The target is a DUF739 family protein from Actinomycetaceae.

Target sequence: MTLCATVGHMETIGTGGFDNANTAIGSVLNQYLFECDITKTHFAQVLNANKSVLSRKLRGRVTWSATEIATAAAFLGLEPNDIMPTMQIDGGKVYWQPAPYKPGYARPRTDLLCPRKDSNLRPTA

Starting minibinder: VPSDDLQIVLRVFLSDDTLLDFLMDDDRAFARSYRRRGGEFVLIEEVELPYNPAEGYAPLRAQVKEYIRRARQ

Predicted starting complex, target first:
Amino acid sequence: MTLCATVGHMETIGTGGFDNANTAIGSVLNQYLFECDITKTHFAQVLNANKSVLSRKLRGRVTWSATEIATAAAFLGLEPNDIMPTMQIDGGKVYWQPAPYKPGYARPRTDLLCPRKDSNLRPTA
Amino acid sequence: VPSDDLQIVLRVFLSDDTLLDFLMDDDRAFARSYRRRGGEFVLIEEVELPYNPAEGYAPLRAQVKEYIRRARQ
């Protein structure tokens, strides 16, 4: 029934570039955090920030420093280039394409999390 | 009800014409289903998913997997 809901909207999918590189970084990081069952509380501790500041970074309202990018990548078992967006110029405007999210690619350092709950991550789809 | 604070946590292209987005803020989670119409994806459905932040993401991921399974049928 939910697949047949008739609420139709003319809405352009927002998968193109962002006008803010920090939003593009947050976009791909959100996907890895969700896949890997990493809470914003834990990730904020990794970045030496509080949860509120992290939430704003993930939405692109607070900047990501180079150190934070390197720390985030290392914690997830990624390289910085796996989360860095690429610049795109179209009609004199700068847009930032997020790094592609790659399901199952991250290798996070989550050995400090208690494994009593089901923390096994499975590929999506 | 979507808000500007919702962020995509998973995007699934089921086919060239069907896209699923799963979105969250701190307290809520949603699934959005899109169908391609005239070269653009058009929102067909938005459904709130059960989410309890105290339980982490695993129960929510189970809800996401079930939504995807139904959408493939």

All structures and binding changes here are computed rather than measured, reflecting how a prediction model judges each variant's interface.

What happens when the starting binder takes on p.Arg11Phe and p.Leu43Lys? The pair is predicted to weaken binding greatly, so the start remains the best design so far. Binder Arg11 and Leu43 only graze the target, near its Ile13 and Glu11 respectively. The variant cannot be placed reliably, and such light contacts do not explain why.

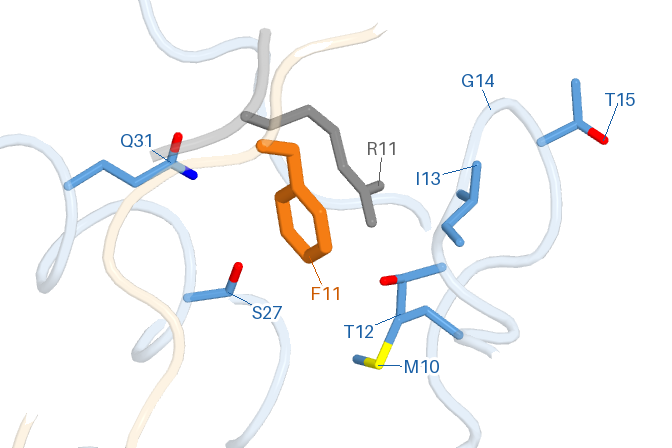
The p.Arg11Phe site, with the old side chain gray, the new one orange, and target residues including Ile13, Gly14 and Gln31 blue. The close-ups each come from a single predicted structure, whose polar contacts are dashed; a bond that most other predictions lack is treated as absent in the text.

How do p.Leu10Arg, p.Val42Ile and p.Glu45Lys fare together? They are predicted to strengthen binding, and all three are kept. The binder shifts, and its first-strand position 10 trades target Phe34 for Tyr101, whose ring can suit arginine's flat, charged tip. On the binder's fourth strand, Ile42 reaches target Thr12 as well as Met10, while position 45 leaves target Thr2 and Leu3. Contacts change elsewhere too, so no single substitution earns the credit.

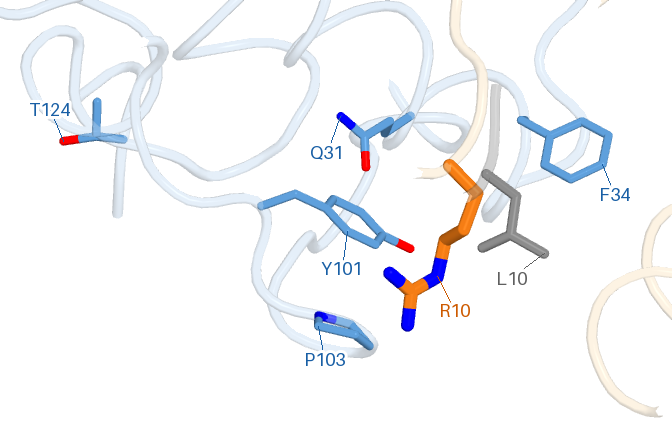
The p.Leu10Arg site with target Gln31, Phe34, Tyr101 and Pro103.

What about adding p.Gly39Tyr and p.Ala58Tyr? Predicted binding weakens sharply, and both are dropped. The binder's loop residue Gly39 skims target Gly14 and Thr15, and its helical Ala58 skims target Asp37. Two bulky rings may not fit there, though the variant's placement is too uncertain to tell.

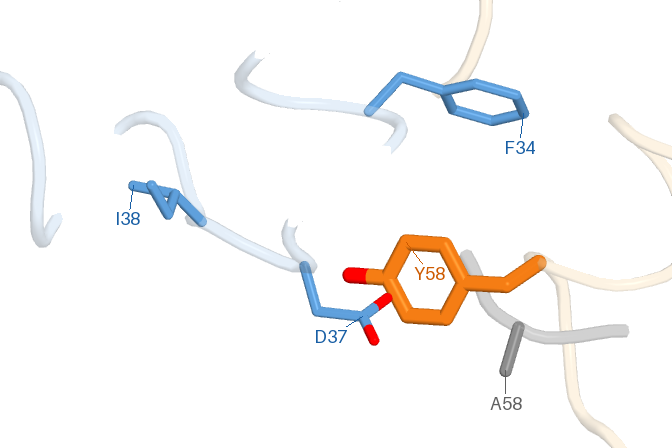
The p.Ala58Tyr substitution overlaid on the earlier pose, with target Phe34, Asp37 and Ile38.

Where do p.Gln7Leu and p.Ile44Ser lead? This step is predicted to strengthen binding and gives the best design so far. Binder Gln7 hydrogen-bonds to target Lys40 and the Ser55 backbone; leucine instead nestles against target Asn30 and Leu58, keeping contact with Arg59. That patch may prefer a nonpolar partner. Binder position 44 has no lasting contact either way, but its contribution cannot be separated out.

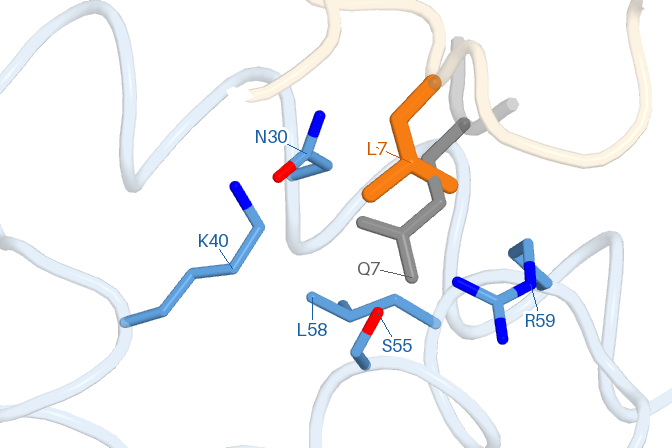
The p.Gln7Leu site among target Asn30, Lys40, Ser55, Leu58 and Arg59.

What do p.Tyr34Asn and p.Arg61Trp do? They are predicted to weaken binding severely and are discarded. Binder Tyr34 rests on target Ile13. From the binder's helix, Arg61 lies against target Phe34 and Glu35, hydrogen-bonds to the Phe34 backbone and forms a salt bridge with Asp37. No dependable complex emerges, but asparagine offers less nonpolar surface and tryptophan cannot supply the charge.

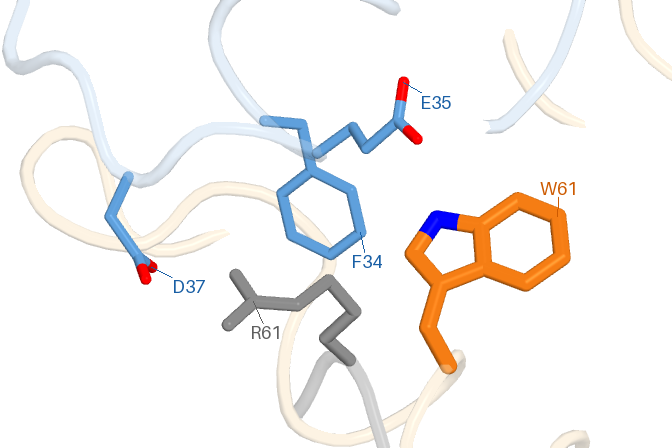
The p.Arg61Trp substitution overlaid on the earlier pose, with target Phe34, Glu35 and Asp37.

How does the binder respond to p.Asp4Leu and p.Val64Tyr? Modelled binding is much weaker, so neither stays. Binder Asp4, in a loop, brushes target Arg59, and binder Val64, in the helix, brushes target Phe34. Lost charge attraction or crowding could be responsible, but there is no trustworthy arrangement to inspect.

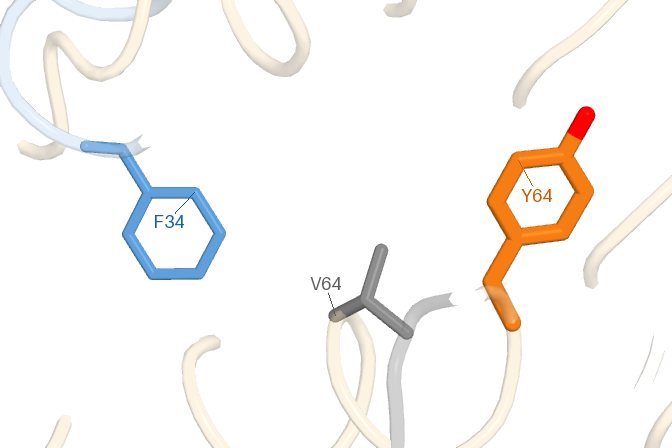
The p.Val64Tyr substitution overlaid on the earlier pose, with target Phe34.

What follows from p.Arg10Glu with p.Leu43Val? The step is predicted to weaken binding greatly and is set aside. Reversing the charge at binder position 10 comes with the loss of its contact with target Tyr101, and binder Arg11 loses its backbone hydrogen bond to target Gln31. Binder position 43 makes no persistent contact in either form, which points tentatively to the arginine.

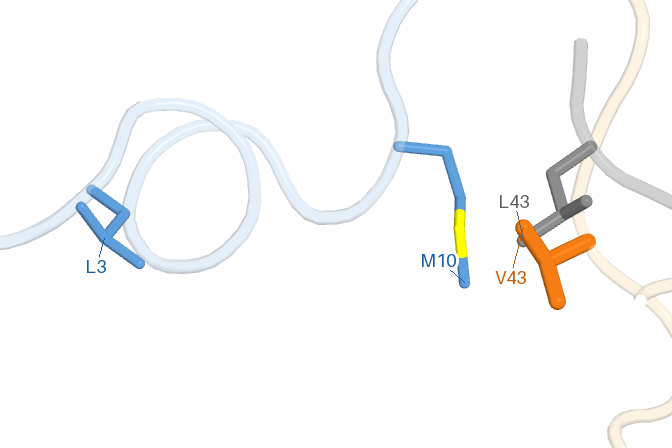
The p.Leu43Val site with target Leu3 and Met10.

And p.Met24Lys with p.Val47Ile? These are predicted to strengthen binding, and both join the best design so far. On the binder's second strand, Met24 lies against target Phe34, which lysine only grazes, while binder position 47 has no stable contact before or after. Any benefit may be indirect: binder Asp26 gains a salt bridge to target Lys40, and binder Tyr57 settles against target Asp37.

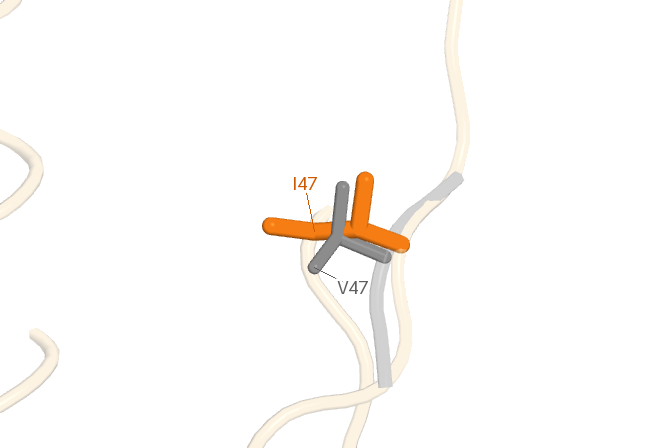
The p.Val47Ile site, with no target residue near enough to draw.

What comes of combining p.Ile8Ala, p.Leu43Phe and p.Ala58Gly? A large loss of predicted binding rules the trio out. Binder Ile8 touches target Gln31 and bonds through its backbone to Asn30, while binder Leu43 now pairs backbones with target Glu11. The variant has no clear placement. Resizing these strand residues may disturb their fit, and glycine may loosen the binder's helix near target Asp37.

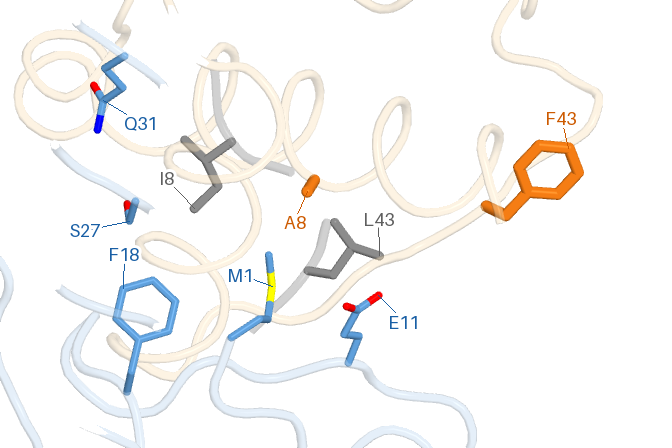
The p.Leu43Phe and p.Ile8Ala substitutions overlaid on the earlier pose, with target Glu11, Phe18, Ser27 and Gln31.

How about p.Val9Ser and p.Glu40Thr? Binding is predicted to weaken drastically, and neither is retained. Binder Val9 sits against target Phe34, while binder Glu40 hydrogen-bonds to target Thr12 and leans on Gly14. With the complex unresolved, a plausible reading is that polar serine suits the ring poorly and threonine lacks glutamate's reach.

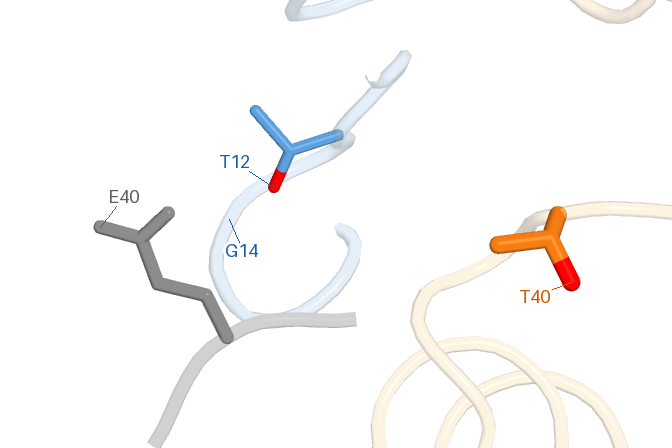
The p.Glu40Thr substitution overlaid on the earlier pose, with target Thr12 and Gly14.

What is the effect of p.Leu7Phe plus p.Ile42Arg? They are predicted to weaken binding, leaving the best design so far unchanged. Binder Phe7 keeps leucine's partners and adds target Ser55, but the binder moves. Its Arg42 gives up target Met10 and merely skims Glu11 and Thr12. A charged side chain may be a poorer match for methionine, or the larger ring may force the shift.

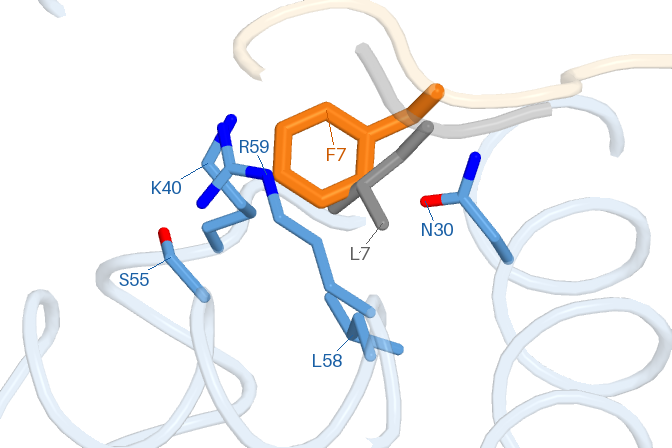
The p.Leu7Phe site among target Asn30, Ser55, Leu58 and Arg59.

What changes with p.Arg10Gln and p.Glu40Ala? Computed binding weakens, so the pair is left behind. Binder Gln10 loses target Tyr101, and binder Ala40 has no side-chain group to hydrogen-bond with target Thr12. Closer contact between binder Lys24 and target Phe34 apparently does not compensate.

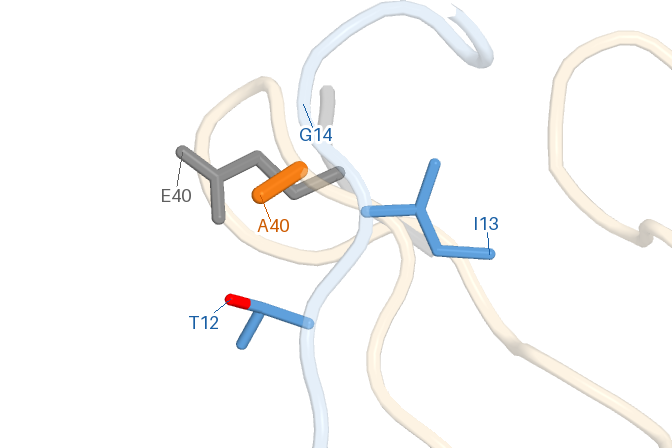
The p.Glu40Ala site with target Thr12, Ile13 and Gly14.

How do p.Glu40Met and p.Val64Leu compare with the best design so far? They are predicted to bind far more weakly and are dropped. Methionine lacks the carboxylate that binder Glu40 offers target Thr12, and leucine adds bulk near target Phe34. Either could matter, but the new contacts cannot be read with confidence.

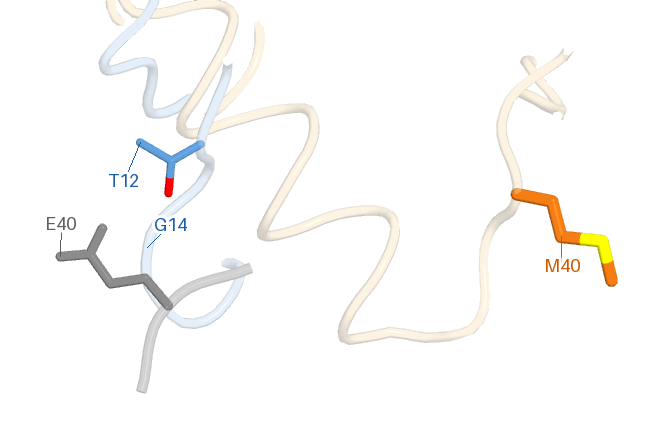
The p.Glu40Met substitution overlaid on the earlier pose, with target Thr12 and Gly14.

What if the binder carries p.Arg32Asp and p.Tyr57Phe? Predicted binding falls steeply, and the step is not kept. Binder Tyr57 lies against target Phe34 and Asp37, whereas binder Arg32, on the third strand, has no regular partner. The variant finds no convincing position, and the old contacts do not reveal whether the missing hydroxyl or the reversed charge is responsible.

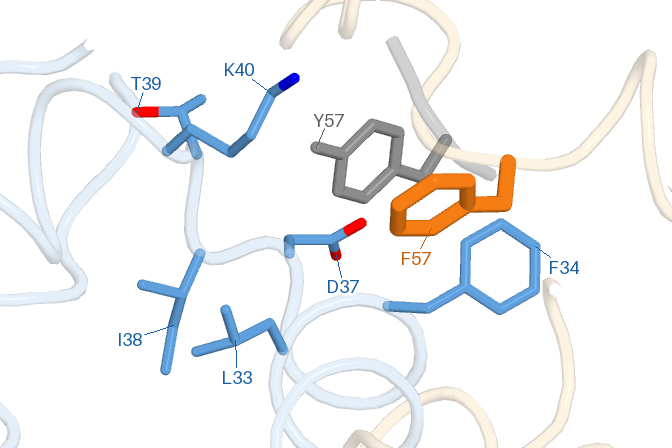
The p.Tyr57Phe substitution overlaid on the earlier pose, with target Leu33, Phe34, Asp37 and Lys40.

Where does p.Asp26Arg with p.Arg61Ser take the design? It is predicted to weaken binding greatly and is rejected. Binder position 26 loses its salt bridge to target Lys40, and binder Ser61 keeps only a contact with target Phe34, without the backbone hydrogen bond or the bridge to Asp37. The binder shifts, suggesting that these charge pairs help orient it.

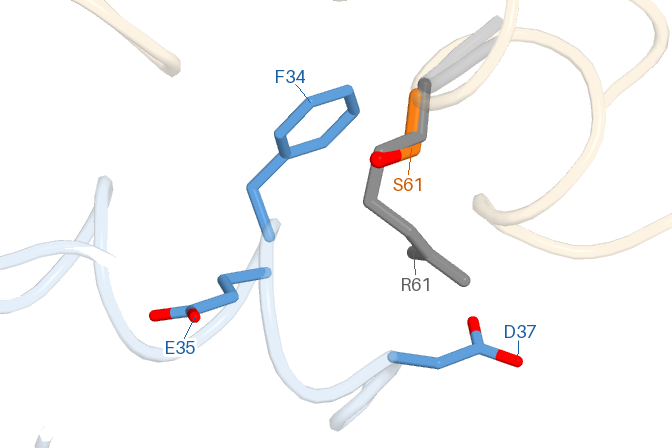
The p.Arg61Ser site with target Phe34, Glu35 and Asp37.

What results from p.Leu7Met and p.Arg10Gly? Binding is expected to be much weaker, so neither carries forward. Binder Met7 retains leucine's contacts and adds target Lys40, but binder Gly10 cannot reach target Tyr101. As the binder moves, its Arg11 and Phe41 lose backbone hydrogen bonds to target Gln31 and Ile13, respectively. Flexible glycine may unsettle the first strand.

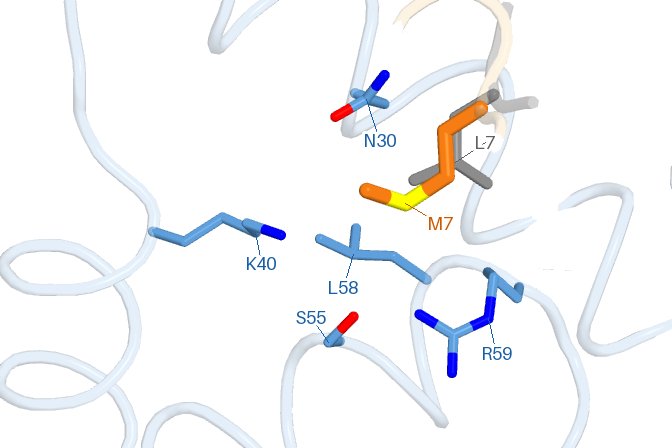
The p.Leu7Met site among target Asn30, Lys40, Leu58 and Arg59.

How do p.Arg10Ala and p.Leu19Gly play out? They are predicted to weaken binding sharply and are discarded. Binder position 10 loses target Tyr101, and binder position 19, on the second strand, loses target Ile13, probably because both replacements are too small. In the shifted complex, binder Lys24 meets target Phe34, but binder Arg11 loses its backbone bond to target Gln31.

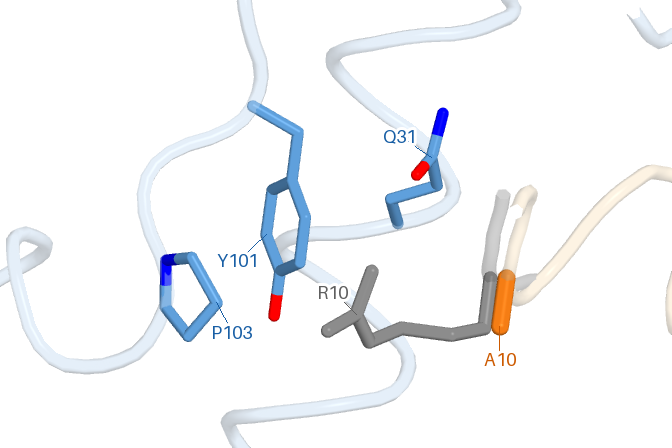
The p.Arg10Ala site with target Gln31, Tyr101 and Pro103.

The best design overall carries p.Gln7Leu, p.Leu10Arg, p.Met24Lys, p.Val42Ile, p.Ile44Ser, p.Glu45Lys and p.Val47Ile. It is predicted to bind far more strongly than the start, through a confidently modelled interface.

Final sequence: VPSDDLLIVRRVFLSDDTLLDFLKDDDRAFARSYRRRGGEFILSKEIELPYNPAEGYAPLRAQVKEYIRRARQ

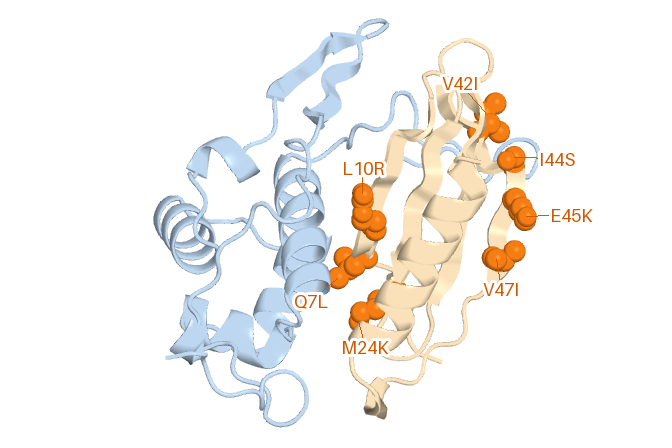
The whole final complex, with the target pale blue, the binder pale orange and side chains that differ from the start as orange spheres.

Because substitutions always arrive in groups, each position's preference is an inference. On the binder's first strand, the predictions favor leucine at 7 against target Asn30, Leu58 and Arg59, and arginine at 10 against target Tyr101. They favor covering target Phe34 with binder Val9, Tyr57 and Leu60, supported by complementary charges: binder Arg61 for target Asp37, and binder Asp26 for target Lys40.

Along the target's loop from Met10 to Gly16, the predictions favor nonpolar side chains combined with hydrogen bonds. Binder Leu19, Tyr34 and Phe41 gather around target Ile13, binder Ile42 meets target Met10, and binder Glu40 bonds to target Thr12. The backbones of binder Phe41 and Leu43 pair with the same loop.

The predictions disfavor combinations that remove those salt bridges, replace binder Arg10, Glu40 or Leu43, shrink the nonpolar residues at binder positions 8, 9 or 19, or add bulk at binder positions 58 and 64. A light contact is not necessarily spare room.